Nanobody variants against an LprI family protein

The target is a lysozyme inhibitor LprI family protein from Pseudomonadota, or possibly one domain of it.

Target sequence: MFAQSDKSLNQTYGELRKQLPAAQQAVLKQSQLAWIKQRDSQCAREEADGYFVNLDCAVSLTDSRLEVLKERLRECASTGCEASKLGQ

Starting nanobody (VHH) sequence: QVQLVESGGGLVQAGGSLRLSCAASGSIDYILRMGWYRQAPGKQRELVAAIYSAGFATYADSVKGRFTISRDNAKNTVYLQMNSLKPGDTAVYYCNLLAFSVSSLEDYWGQGTQVTVSS

Predicted starting complex, target first:
């Protein structure tokens, strides 16, 4: 479940990156890193007896992010890549 | 550029243990996943274990309970502790890293290390 969502997200990130000039690639990367850290902070916790991940949380957030990146990719193919939205 | 250096493979009797190590070096911004794949002669490469940036680990069903993946983030190193080894575990084991290099999100692969389990 999570592995498949993660794979789809990373593939879509790569496709979107290829549509962008270098300055926008940097913006996209920083937003993706910020999102990954937020997902991990929200869905994972460290306990005395281990490190725990809420898989439903991780899958849900990852699938939602995938849809955001798919929307950016559709924009690039139609009206053009919107630089101001890549930071979101 | 990223380099992966694997170590710890070898020949072991069934029931024995080995510990694989993989150290990553080079221009690494952020590691999303570290893992191990294996490939036996005539078979496709298969995932053995992976550990994600969130600390979550996944395992192939065939190794659950016998293998443990762990990492040392300060050293960009991933380990695979392999216990209760079986002849069917014989394969070349490849380290894999999914990481940002500048803005590109790339898979990086080691050269592989041979693990041979004798009956």
């Amino acid at each position: 479940m999570f592995a498949q969502s993660d794979k789809s997200l990373n593939q879509t990130y790569g496709e979107l990156r290829k549509q962008l000039p270098a300055a926008q690639q940097a913006v996209l990367k920083q937003s993706q890193l910020a999102w990954i850290k937020q997902r991990d902070s929200q869905c994972a916790r460290e306990e005395a007896d281990g490190y725990f991940v809420n898989l439903d949380c991780a899958v849900s957030l990852t699938d939602s992010r995938l849809e955001v990146l798919k929307e950016r990719l559709r924009e690039c193919a139609s009206t053009g890549c919107e630089a101001s939205k890549l930071g979101q | 550029q990223v380099q992966l250096v694997e170590s710890g493979g070898g020949l072991v009797q069934a029931g024995g243990s080995l510990r694989l190590s993989c150290a990553a070096s080079g221009s690494i911004d952020y590691i999303l996943r570290m893992g191990w794949y294996r490939q036996a002669p005539g078979k496709q490469r298969e995932l053995v274990a992976a550990i994600y940036s969130a600390g979550f680990a996944t395992y192939a069903d065939s190794v659950k309970g016998r293998f443990t993946i762990s990492r040392d983030n300060a050293k960009n190193t991933v380990y695979l502790q392999m216990n209760s080894l079986k002849p069917g575990d014989t394969a070349v084991y490849y380290c894999n890293l999914l990481a940002f290099s500048v803005s590109s999100l790339e898979d990086y692969w080691g050269q592989g290390t041979q693990v041979t389990v004798s009956s």

All structures and binding effects described here are predicted by computation, and none is measured in the laboratory.

Variant 1. Following the mutation of D to A at position 29 in CDR1 (numbering is sequential along each chain), the target is predicted to be bound far worse than by the parent, which for now is the starting nanobody. The binder's D29 lies against the target's K29 and forms a salt bridge with it. Alanine has neither the charge nor the reach for that pairing, and the variant cannot be placed on the target with confidence. Its contacts are therefore unknown, but losing the counter-charge to the lysine is a likely cause. D29 stays.

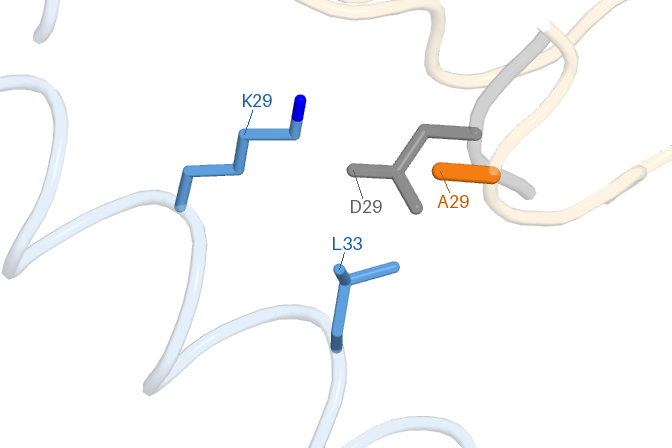
D to A at binder position 29 beside target K29 and L33, with the old side chain in gray, the new one in orange and the target's residues in blue. Dashes in these pictures mark polar contacts in a single prediction; a bond that most other predictions lack is treated as absent in the text.

Variant 2. With Y to S at position 52 in CDR2, the binder is expected to hold the target far less firmly. In the parent, Y52 rests against F2, an aromatic residue in a helix at the start of the target chain. Serine keeps a hydroxyl but gives up the ring, and no reliable arrangement of the complex emerges. A small polar side chain probably cannot cover the phenylalanine as tyrosine does. The mutation is dropped.

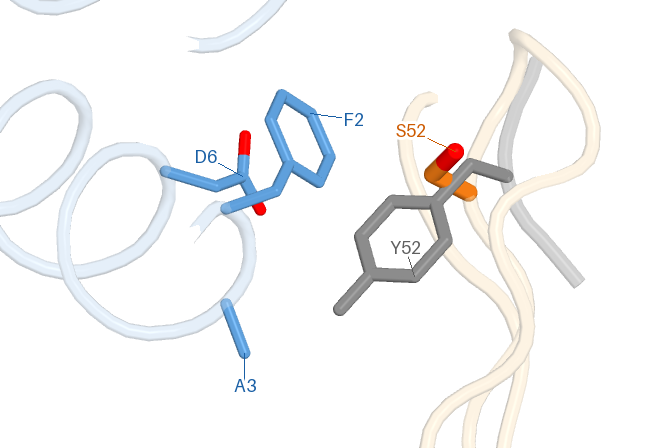
Y to S at binder position 52, shown with target F2, A3 and D6.

Variant 3. In the variant with Y to L at position 52, the binder's predicted hold on the target is far weaker. Leucine is hydrophobic and could in principle sit against the target's F2, yet the binding mode again becomes uncertain. Taken with the serine result, this suggests that the position needs more than a nonpolar surface, perhaps the length and flat face of the tyrosine ring. The parent keeps Y52.

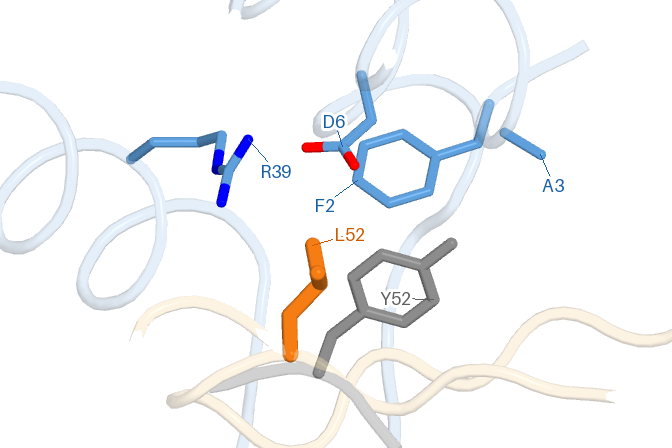
Y to L at binder position 52, shown with target F2, A3, D6 and R39.

Variant 4. Changing L to F at position 105 in CDR3 gives far worse predicted binding than the parent's. The binder's L105 fits against N10 and Y13, which lie about a helical turn apart on the target. Phenylalanine is also hydrophobic, but it is larger and its ring is rigid. The variant has no dependable docked structure, so a poor fit of the ring against this helix is only an inference. L105 is retained.

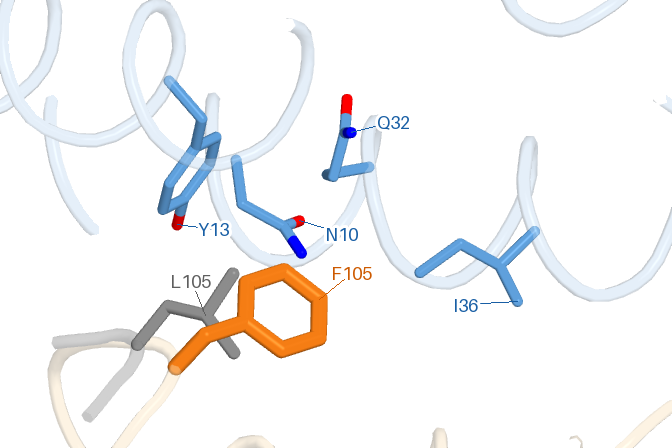
L to F at binder position 105, shown with target N10, Y13, Q32 and I36.

Variant 5. With F to R at position 56 in CDR2, the modelled binder holds the target much less firmly. The parent's F56 contacts a wholly nonpolar patch made of the target's F2, V53 and L55. Arginine brings a positive charge for which these residues offer no partner, and the position of the binder on the target is no longer well defined. Losing the ring and placing a charge against a greasy surface may both contribute. The starting nanobody remains the parent.

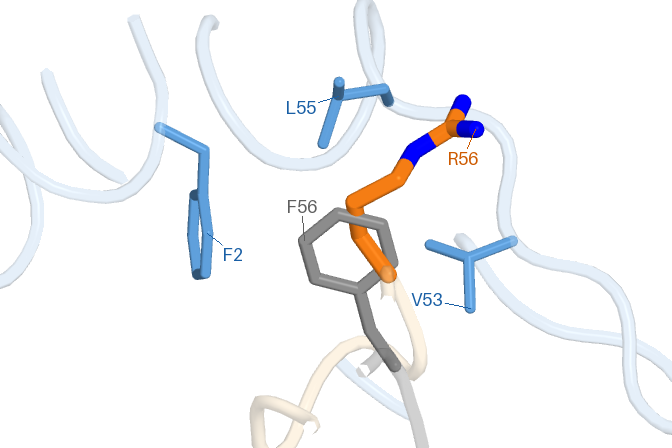
F to R at binder position 56, shown with target F2, V53 and L55.

Variant 6. In the variant with S to D at position 104 in CDR3, the binder's computed hold on the target is stronger. S104 only grazes the target's R17. D104 forms a salt bridge with that arginine, makes a hydrogen bond to the target's Y13, and lies against Y13, R17 and K29. A carboxylate suits a site with basic side chains and a tyrosine hydroxyl, which probably explains the gain. The neighbouring contacts also shift. The binder's S103 loses its hydrogen bonds to Y13 and R17, while the binder's S101 and S103 gain backbone hydrogen bonds to the target's K29. Farther away, the binder's Y52 picks up contact with the target's A3. This variant becomes the parent.

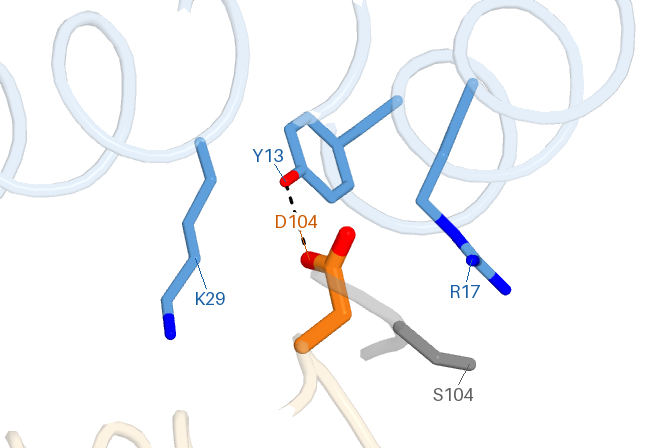
S to D at binder position 104, shown with target Y13, R17 and K29.

Variant 7. Following the mutation of D to G at position 104, the target is expected to be bound worse than by the new parent. Without a side chain, the position loses the salt bridge to the target's R17, the hydrogen bond to Y13 and the close fit around them, leaving just a faint contact with R17. The binder's S103 trades its backbone hydrogen bond to the target's K29 for one to R17, which apparently does not make up for the missing carboxylate. D104 is kept.

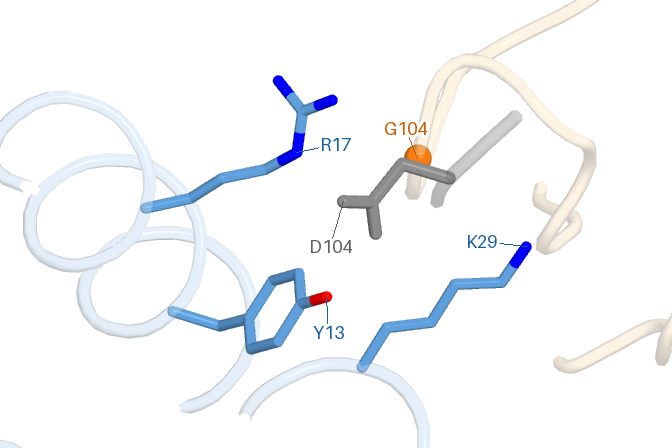
D to G at binder position 104, shown with target Y13, R17 and K29.

Variant 8. With S to G at position 53 in CDR2, the binder is predicted to hold the target less firmly. The parent's S53 makes a hydrogen bond to the target's D40, whereas G53 hardly reaches that residue. The serine hydroxyl is a good donor for a carboxylate, and its removal is the simplest explanation, although glycine may also loosen the loop. The parent is unchanged.

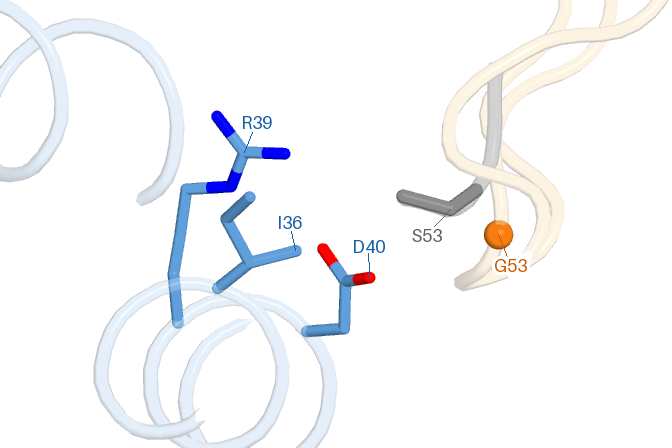
S to G at binder position 53, shown with target I36, R39 and D40.

Variant 9. In the variant with S to I at position 53, the binder's modelled hold on the target is weaker. Isoleucine does reach the target's D40, but it presses a hydrocarbon against the acid where serine supplies a hydrogen bond. Glycine and isoleucine differ greatly in size, yet both lose this bond and both fare worse. That points to the hydroxyl as the useful feature, and S53 stays.

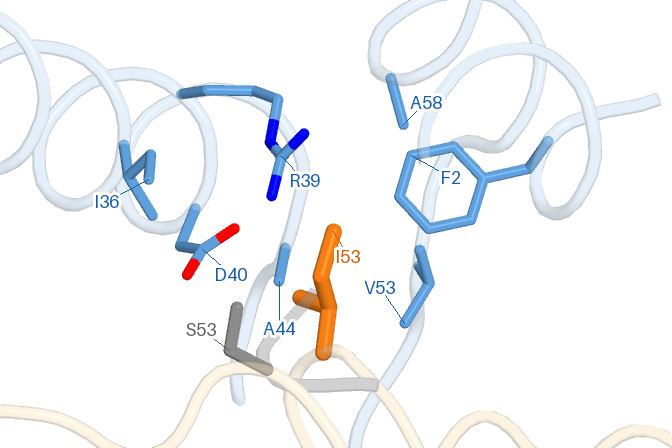
S to I at binder position 53, shown with target F2, I36, R39, D40, A44, V53 and A58.

Variant 10. After S to T at position 101 in CDR3, the target is predicted to be bound better than by the parent. The contacts do not explain this. T101 makes the same backbone hydrogen bond to the target's K29 as S101, and the binder's S103 loses its own backbone bond to that lysine. Threonine's branched side chain might steady the loop in a useful shape, but that is conjecture. The variant, carrying T101 and D104, becomes the parent.

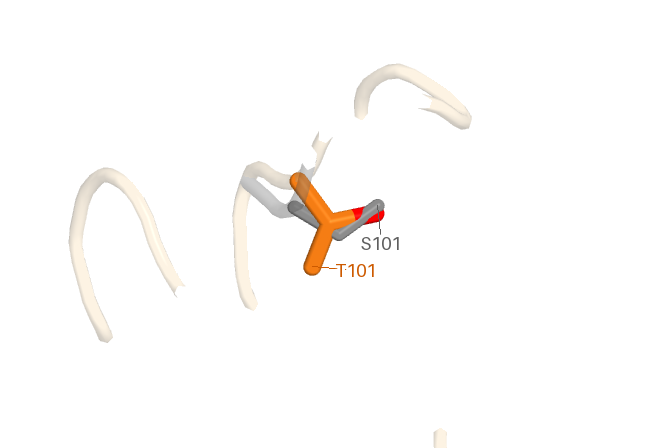
S to T at binder position 101, with no target residue near enough to be drawn.

Variant 11. With D to S at position 104, the binder is computed to hold the target far less firmly. This restores the starting residue while keeping T101. The salt bridge to the target's R17, the hydrogen bond to Y13 and the snug contact with Y13, R17 and K29 all disappear, and serine merely brushes R17. New backbone hydrogen bonds, from the binder's V102 to the target's K29 and from the binder's S103 to R17, do not compensate. As with glycine, the loop finds other bonds but seems unable to replace the acidic side chain. The parent keeps D104.

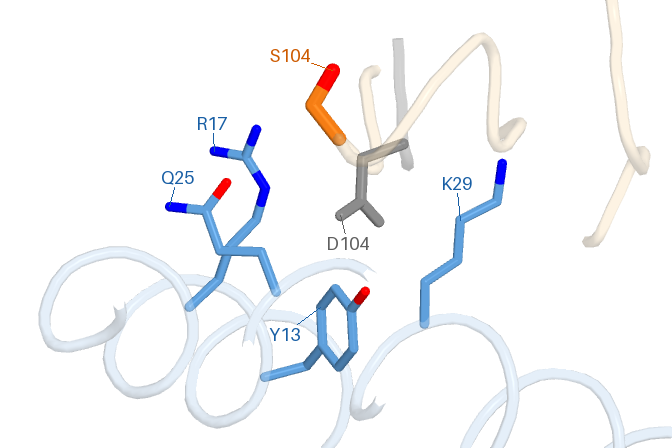
D to S at binder position 104, shown with target Y13, R17, Q25 and K29.

Variant 12. In the variant with A to I at position 54 in CDR2, the binder's predicted hold on the target is stronger. In the current parent, A54 is only loosely in touch with the target's F2, R39, D40, A44, Y51 and V53. I54 settles against F2, D40, C43 and V53 and makes a backbone hydrogen bond to Y51, a bond also seen with alanine in the starting design. The larger side chain appears to fill a partly hydrophobic hollow between the target's helices and a strand. Isoleucine thus helps here but hurts at adjacent position 53, where it displaces a hydrogen bond donor. I54 joins T101 and D104 in the parent.

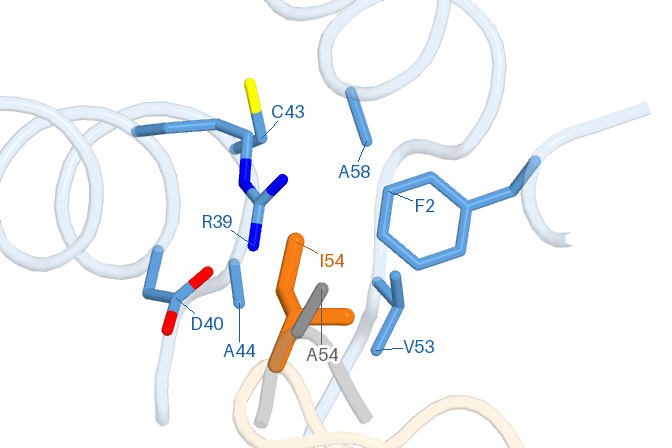
A to I at binder position 54, shown with target F2, R39, D40, C43, A44, V53 and A58.

Variant 13. Following the mutation of Y to R at position 30 in CDR1, the target is expected to be bound about as well as by the parent. Here Y30 lies along the target's L33, I36 and K37 and makes a hydrogen bond to D40. R30 keeps the contacts with L33 and I36, loses the one with K37, and forms a salt bridge with D40. Both side chains combine a nonpolar stretch with a polar tip, which may be why they are nearly interchangeable. The new salt bridge brings no clear advantage, and Y30 stays.

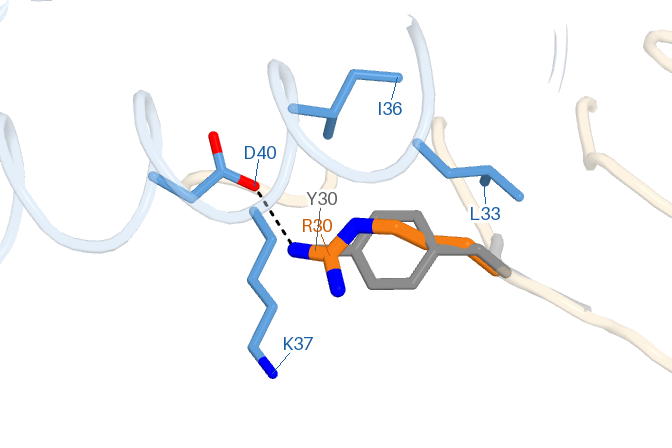
Y to R at binder position 30, shown with target L33, I36, K37 and D40.

Variant 14. With L to I at position 105, the modelled binder holds the target about as firmly. I105 sits against the target's N10 and Y13, just as L105 does. Set beside the phenylalanine result, this suggests that the site accepts an aliphatic side chain of this size with either branching pattern, but not a bulkier ring. The mutation is not carried forward.

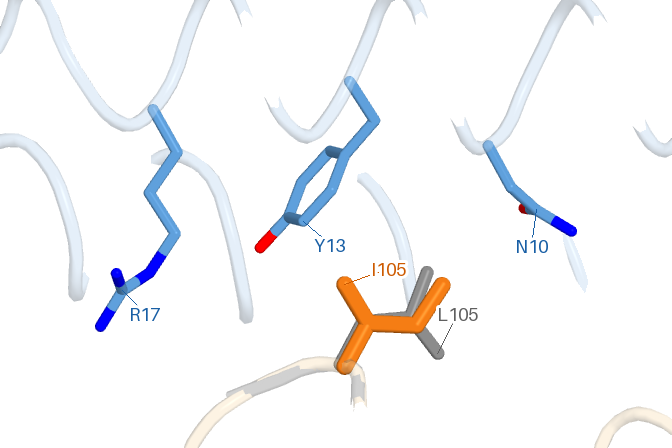
L to I at binder position 105, shown with target N10, Y13 and R17.

Variant 15. In the variant with L to I at position 98 in CDR3, the binder's computed hold on the target is essentially unchanged. L98 has only a marginal contact with the target's N10, and I98 has no consistent contact with the target at all. A conservative swap at the fringe of the interface probably has little to gain or lose. The parent keeps L98.

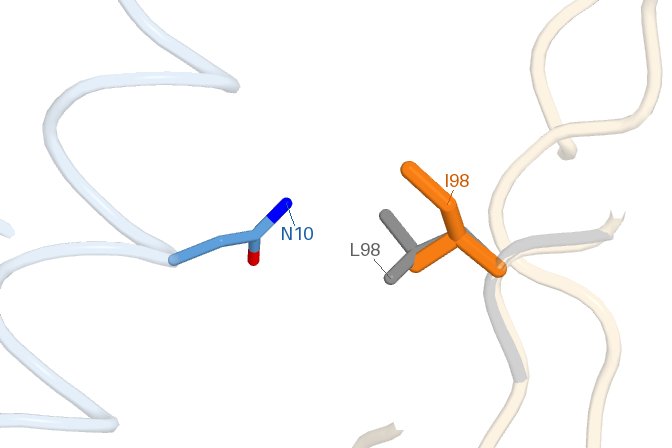
L to I at binder position 98, shown with target N10.

Variant 16. Following the mutation of Y to G at position 52, the target is predicted to be bound far worse than by the parent. In this parent, Y52 spans the target's F2, A3 and D6, and glycine maintains contact with none of them. Serine, leucine and glycine all fare far worse here, which supports a need for a large aromatic side chain against this helix. Y52 is retained.

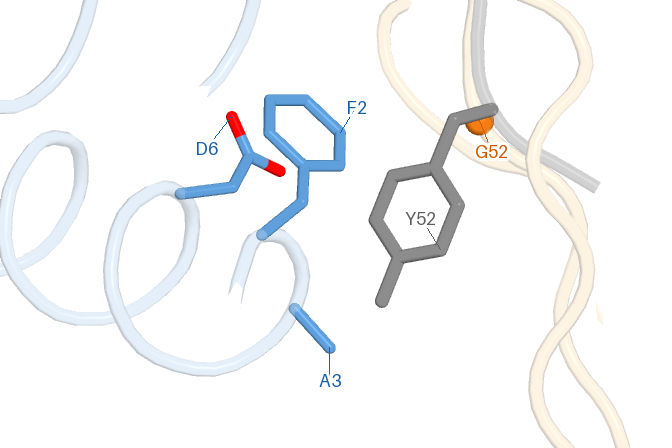
Y to G at binder position 52, shown with target F2, A3 and D6.

The best design overall is variant 12, which carries A to I at position 54, S to T at position 101 and S to D at position 104. It is predicted to bind far better than the starting nanobody, and its interface is modelled with confidence.

Final sequence: QVQLVESGGGLVQAGGSLRLSCAASGSIDYILRMGWYRQAPGKQRELVAAIYSIGFATYADSVKGRFTISRDNAKNTVYLQMNSLKPGDTAVYYCNLLAFTVSDLEDYWGQGTQVTVSS

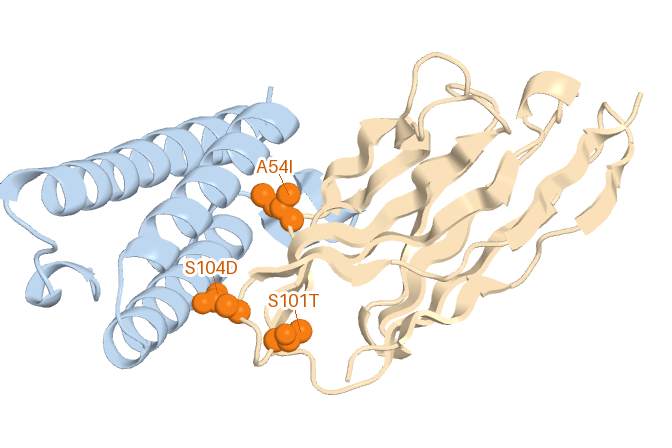
The whole final complex, with the target in pale blue, the binder in pale orange and the side chains that differ from the start as orange spheres.

For this target, the predictions favor acidic binder residues opposite its basic ones: D29 against the target's K29, and D104 against its R17 and Y13. Around the target's F2 they favor large, mostly nonpolar side chains, with tyrosine at binder position 52, isoleucine at 54 and phenylalanine at 56. Between these, position 53 does best with a small hydrogen bond donor for the target's D40. Threonine is preferred to serine at 101, for reasons the contacts leave open.

Tyrosine or arginine serves at binder position 30, and leucine or isoleucine at 105 and at the peripheral position 98. The binder's L32 contacts the target's I36, and its F100 lies among the target's Y13, K29, Q32, L33 and I36, but neither is mutated, so their contribution is untested. The predictions argue against removing the acid at 29 or 104, shrinking the residue at 52, losing the hydroxyl at 53, putting arginine on the hydrophobic patch at 56, or placing phenylalanine at 105.